# Mutating an antibody against 7,8-dihydroneopterin aldolase

The target is 7,8-dihydroneopterin aldolase from the PVC group: MSSDRKTMDQIRLSRITLNTVIGVNPRERKTPQPVNVDLTLHLDLRAAGRRDRLRDTIDYAALVQRVRKVASKSHFRLLESLAEALAGLCLREKRVAAVDVTVEKPQALPGIGVAVTISRSR

The starting antibody Fv, numbered sequentially along each chain: VH: EVQLVESGGGLVQPGGSLRLSCAASGFNLFLAAIHWVRQAPGKGLEWVAVIDGLEDSTAYADSVKGRFTISADTSKNTAYLQMNSLRAEDTAVYYCARFGVYGSNPEYYWGQGTLVTVSS VL: DIQMTQSPSSLSASVGDRVTITCRASQDIRKFLAWYQQKPGKAPKLLIYSADKLQSGVPSRFSGSGSGTDFTLTISSLQPEDFATYYCQQLYSDPYTFGQGTKVEIK

All structures and changes in binding described here are predictions, not measurements.

## Heavy-chain D52N and light-chain Y92Q

These mutations replace an acid and an aromatic ring with amides. The starting design has no reliable placement on the target, so its contacts are unknown. With both mutations, the binder is predicted to bind less tightly. It still cannot be placed, which leaves the loss unexplained.

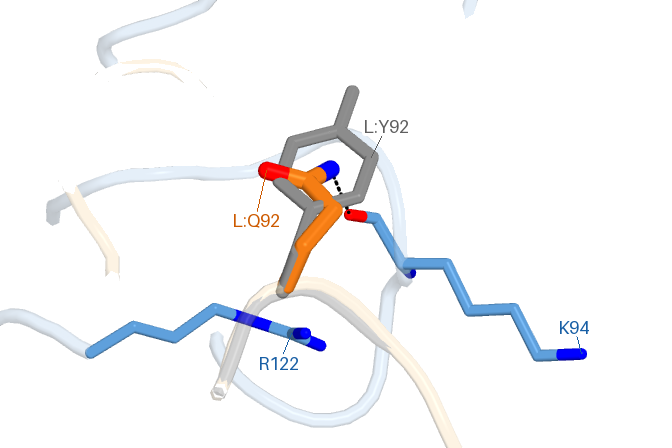
Light-chain Y92Q near target Lys94 and Arg122, with the old side chain gray, the new one orange and target residues blue. Dashes in these pictures mark polar contacts in a single prediction; the description keeps to bonds found in a majority of the models.

## Heavy-chain F30L/S104Q

Again from the starting design, Phe30 loses its ring and Ser104 becomes a longer polar residue. The predicted grip loosens. The placement remains too uncertain to suggest why.

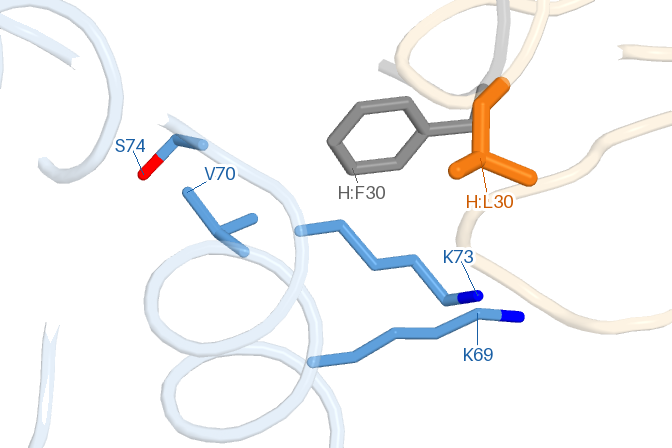
Heavy-chain F30L near target Lys69, Val70, Lys73 and Ser74.

## Heavy-chain G53P and light-chain F32M

Rigid proline replaces glycine, and flexible methionine replaces phenylalanine. Predicted binding holds about steady. No dependable pose emerges, and the starting design stays.

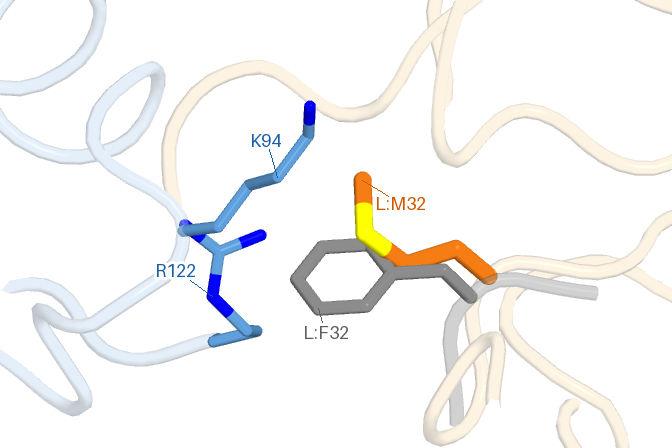
Light-chain F32M near target Lys94 and Arg122.

## Heavy-chain S104T/P106Q

In CDR-H3, Ser104 gains a methyl group and Pro106 gives way to glutamine. The computed verdict is beneficial, and both mutations carry forward. The antibody now has a defined pose, yet neither new residue touches the target consistently. A change in loop shape may be responsible.

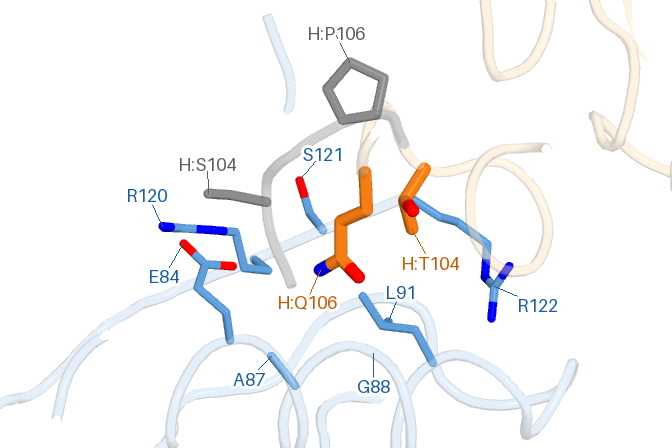
Heavy-chain S104T/P106Q near target Glu84, Ala87, Gly88, Leu91 and Arg120 to Arg122.

## Heavy-chain D52E/L54S/G103Y and light-chain F32A

Heavy-chain Asp52 forms a salt bridge with target Arg92, Leu54 rests on target Val70 and makes a backbone hydrogen bond to Lys69, and Gly103 grazes target Arg122. Light-chain Phe32 lies against target Lys94 and Arg122.

When this variant is modeled, the complex is greatly destabilized. No reliable pose survives, plausibly because several contacts are disturbed at once.

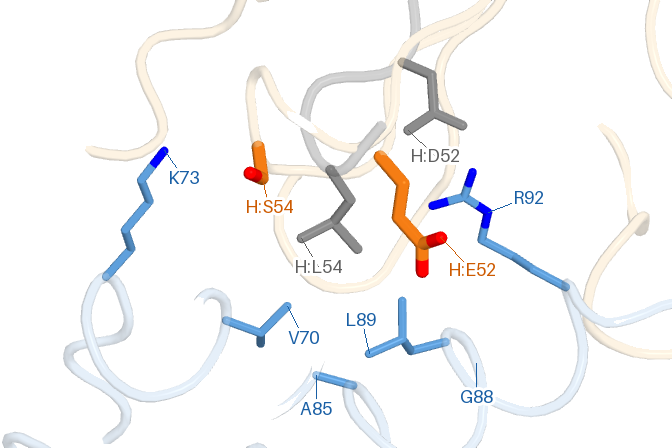
Heavy-chain D52E/L54S near target Val70, Lys73, Ala85, Leu89 and Arg92.

## Heavy-chain N28I/T104Q

Asn28 only brushes target Lys73, and Thr104 has no regular partner. The variant is predicted to bind about as tightly as the best design so far and is not kept. Ile28 settles against target Ser74 and Phe76, while Gln104 skims target Glu84 and Arg120. These added contacts apparently contribute little overall.

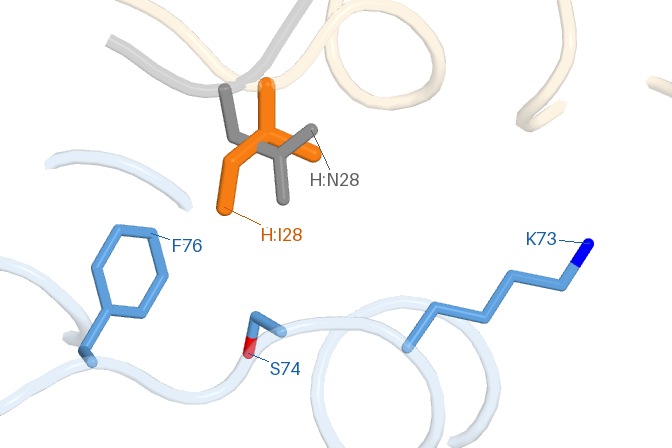
Heavy-chain N28I near target Lys73, Ser74 and Phe76.

## Heavy-chain A33L

Ala33, in CDR-H1, scarcely reaches target Arg92. With leucine, the predicted grip tightens, and the mutation is kept.

Leu33 also makes only slight contact, but its neighbors adjust: Phe30 trades target Lys69 for Ser74, and Leu31 gains packing against target Ala85. The larger side chain may act indirectly, by repositioning the loop.

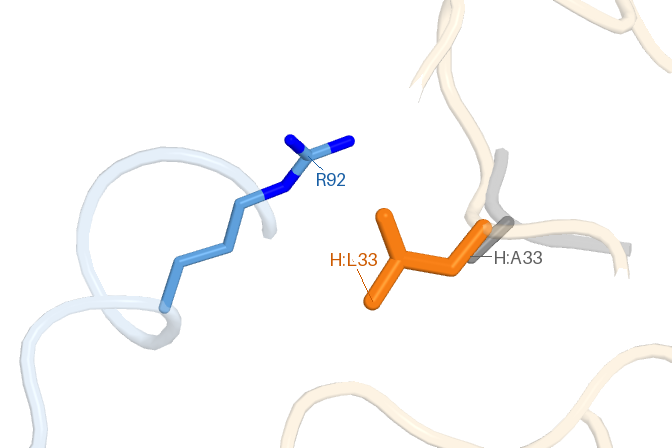
Heavy-chain A33L near target Arg92.

## Heavy-chain L33D/Y102W and light-chain R30Q/Y92E

Heavy-chain Leu33 grazes target Arg92, and heavy-chain Tyr102 leans on it. Light-chain Arg30 hydrogen-bonds to the backbone of target Lys94 but sits near the like-charged Arg122. Light-chain Tyr92 holds target Lys94 through packing and a backbone hydrogen bond.

Predicted binding deteriorates against the best design so far. Heavy-chain Asp33 gains a salt bridge to target Arg92, and Trp102 covers target Gly88, Leu89 and Arg92. However, both mutated light-chain residues largely let go, and heavy-chain Leu31 loses its backbone bond to target Arg92. These losses may outweigh the gains, which include a backbone bond from light-chain Leu91 to target Lys94.

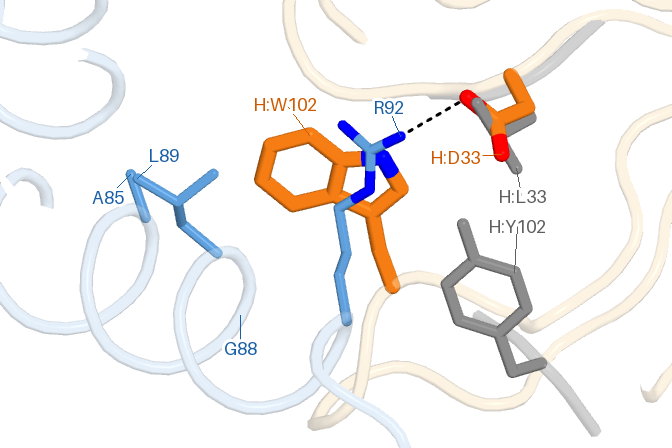
Heavy-chain L33D/Y102W near target Ala85, Gly88, Leu89 and Arg92.

## Heavy-chain Y102D and light-chain Y92W

The same two tyrosines, resting on target Arg92 and Lys94 respectively, change again. Modeled engagement intensifies, and both mutations carry forward.

Heavy-chain Asp102 makes a backbone hydrogen bond to target Arg92, and light-chain Trp92 preserves both interactions with target Lys94. Heavy-chain Phe30, Leu33 and Thr104 gain packing on target Val70, Arg92 and Ala87 respectively, although light-chain Arg30 loses its hydrogen bond. A snugger overall fit may explain the gain.

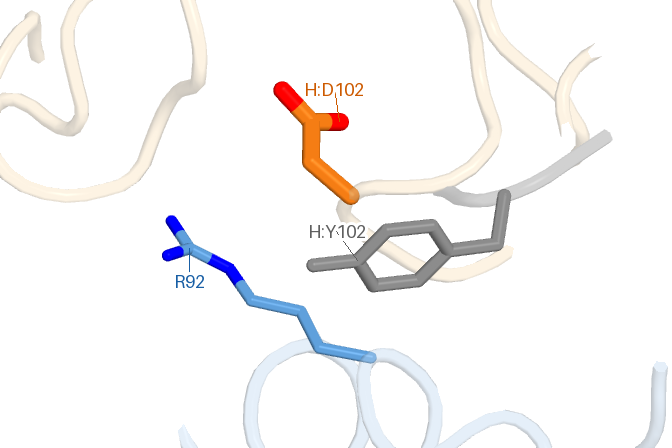
Heavy-chain Y102D near target Arg92.

## Heavy-chain T104S

Thr104 now lies against target Ala87 and Gly88. When the return to serine is modeled, the complex is essentially unaffected, so threonine stays. Ser104 touches target Ala87 and Arg120, and the methyl group seems dispensable, consistent with the earlier tolerance of N28I/T104Q.

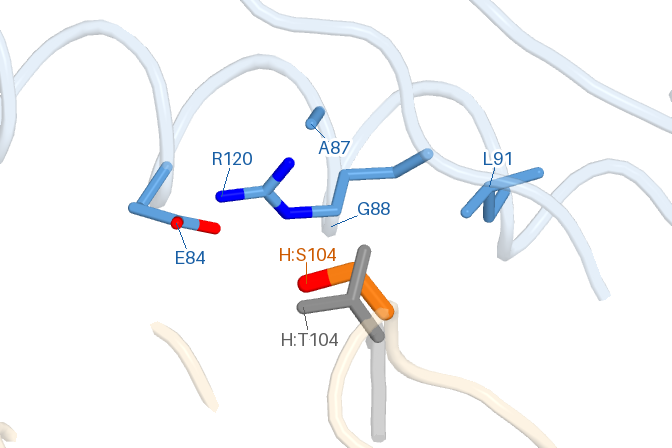
Heavy-chain T104S near target Ala87, Gly88 and Arg120.

## Heavy-chain D102L and light-chain F32S

Heavy-chain Asp102 has its backbone bond to target Arg92, and light-chain Phe32 spans target Lys94 and Arg122. With both replaced, the binder is expected to bind far less tightly.

Leu102 merely brushes target Leu91 and Ser121, and Ser32 makes no lasting contact. A new backbone bond between heavy-chain Gly103 and target Ser121 apparently cannot make up for the lost bond and aromatic packing.

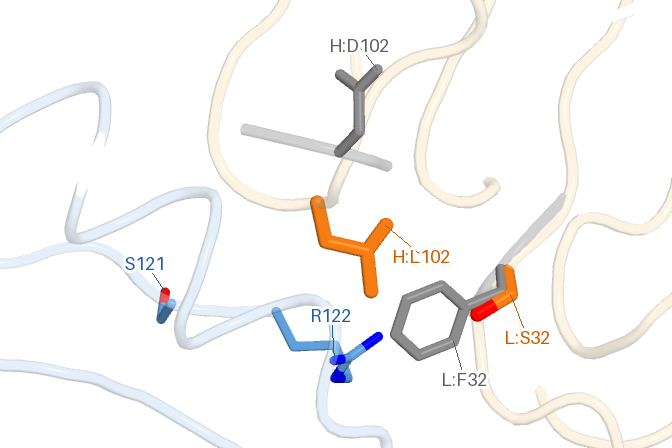
Heavy-chain D102L and light-chain F32S near target Ser121 and Arg122.

## Heavy-chain L33Q/G103F

Leu33 presses on target Arg92, while Gly103 just reaches target Gly88. This variant's predicted grip loosens.

Phe103 meets target Leu91, and heavy-chain Leu54 gains contacts with target Lys69 and Arg92. But Gln33 disengages, and heavy-chain Asp102 loses its backbone bond. Giving up those holds on target Arg92 may be the greater cost.

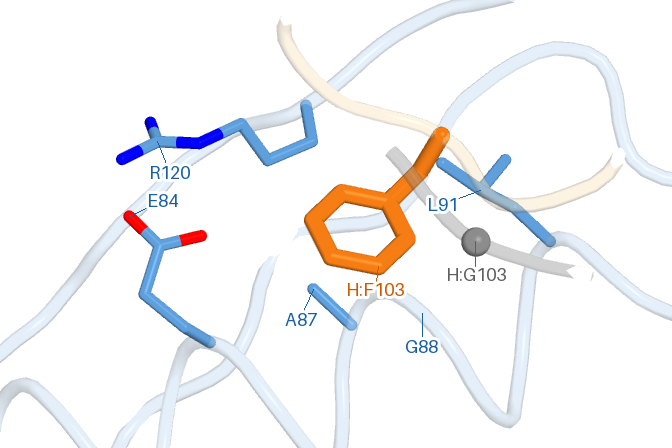
Heavy-chain G103F near target Ala87, Gly88 and Leu91.

## Heavy-chain E55D/N105P and light-chain L91G/D94Y

Heavy-chain Glu55 lies against target Arg66 and forms a salt bridge with Lys69. Light-chain Leu91 grazes target Lys94, while heavy-chain Asn105 and light-chain Asp94 have no consistent partners. Predicted binding improves over the best design so far, and all four mutations are kept.

The pose shifts. The shorter Asp55 now pairs with target Arg66 and rests on Lys69, and Gly91 makes a backbone bond to target Lys94. Pro105 and Tyr94 remain unengaged. Heavy-chain Phe30, Asp52 and Gly53 gain contacts with target Phe76, Arg92 and Lys73 respectively, while some packing on target Val70 and Arg66 disappears. The benefit probably comes from this reseating, which no single mutation can claim.

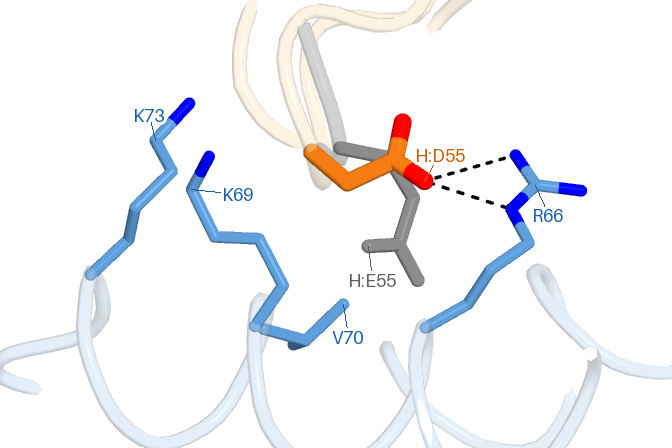
Heavy-chain E55D near target Arg66, Lys69, Val70 and Lys73.

## Heavy-chain L54I

Leu54, in CDR-H2, now nestles among the target's helical residues Val70, Ala85, Leu89 and Arg92. The computed verdict on isoleucine is detrimental.

Ile54 reaches only target Lys69 and Val70, and the recent gains at heavy-chain Phe30, Asp52 and Gly53 vanish. Since the two side chains are the same size, branching nearer the backbone probably spoils the fit.

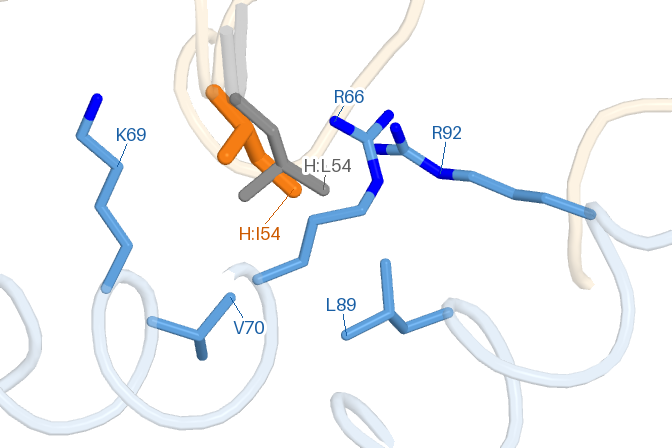
Heavy-chain L54I near target Lys69, Val70, Leu89 and Arg92.

## Heavy-chain F30H/L33I/D56N and light-chain R30G

Heavy-chain Phe30 covers target Lys73, Ser74 and Phe76, Leu33 leans on target Arg92, and Asp56 forms a salt bridge with target Lys73. Light-chain Arg30 sits near target Arg95, another positive charge.

Modeled engagement wanes sharply, and the antibody can no longer be placed reliably. Disturbed packing and a lost charge pair likely outweigh any relief from repulsion.

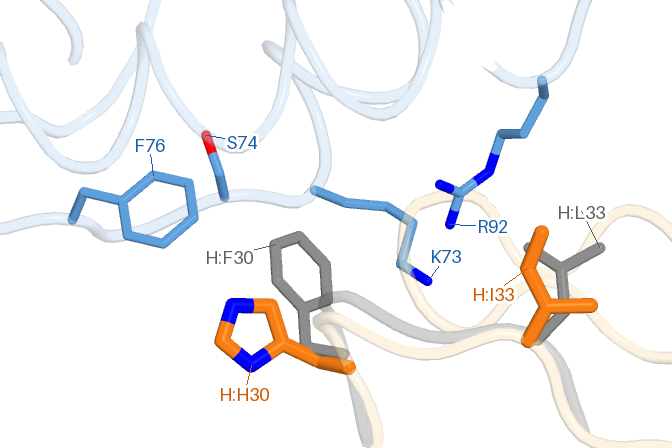
Heavy-chain F30H/L33I, overlaid on the earlier pose, near target Lys73, Ser74, Phe76 and Arg92.

## Heavy-chain L54W

Tryptophan replaces the leucine lodged among target Val70, Ala85, Leu89 and Arg92. The modeled complex is strongly destabilized.

The pose shifts, leaving Trp54 against target Gln65, Arg66 and Lys69, with a backbone bond to the last. The same neighboring contacts vanish as with isoleucine. The ring seems too bulky for leucine's niche.

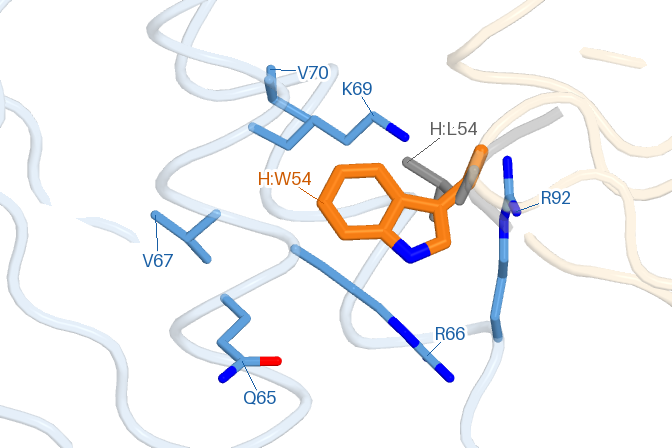
Heavy-chain L54W near target Gln65, Arg66, Lys69, Val70 and Arg92.

## The resulting design

The best design overall carries heavy-chain A33L/E55D/Y102D/S104T/N105P/P106Q and light-chain L91G/Y92W/D94Y. It has a confidently modeled interface and is predicted to bind far better than the start.

Its sequence is: VH: EVQLVESGGGLVQPGGSLRLSCAASGFNLFLALIHWVRQAPGKGLEWVAVIDGLDDSTAYADSVKGRFTISADTSKNTAYLQMNSLRAEDTAVYYCARFGVDGTPQEYYWGQGTLVTVSS VL: DIQMTQSPSSLSASVGDRVTITCRASQDIRKFLAWYQQKPGKAPKLLIYSADKLQSGVPSRFSGSGSGTDFTLTISSLQPEDFATYYCQQGWSYPYTFGQGTKVEIK

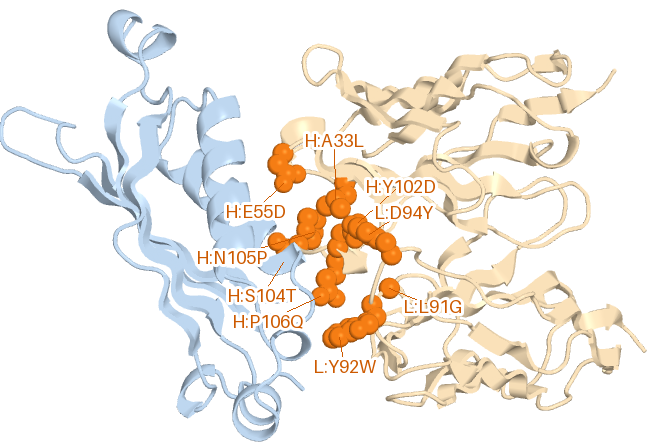
The whole complex, with the target pale blue, the binder pale orange and side chains that differ from the start as orange spheres.

## What this target wants from a binder

The predictions favor acidic residues around a well-fitted hydrophobic anchor. Heavy-chain Leu54 is that anchor, set among target Val70, Ala85, Leu89 and Arg92. Around it, heavy-chain Asp52, Asp55 and Asp56 share salt bridges with target Arg66, Lys73 and Arg92. In CDR-H1, the favored residues are Phe30, against target Lys73, Ser74 and Phe76, and leucines at 31 and 33, beside target Ala85 and Arg92. Heavy-chain A33L is the only predicted gain traced to a single mutation.

On the light chain, the predictions favor aromatic rings at 32 and 92, which lie against target Lys94, while Gly91 and Tyr96 hydrogen-bond to that lysine. Heavy-chain position 104 appears tolerant of different polar residues.

The clearest things to avoid are isoleucine and tryptophan at heavy-chain 54, where shape seems to matter beyond hydrophobicity. Shrinking light-chain Phe32, replacing heavy-chain Phe30 or Leu33, and putting a ring at heavy-chain 103 also accompany weaker predicted binding, though only in combination with other mutations. Throughout, a new contact tends to be favored only when the surrounding interface holds together.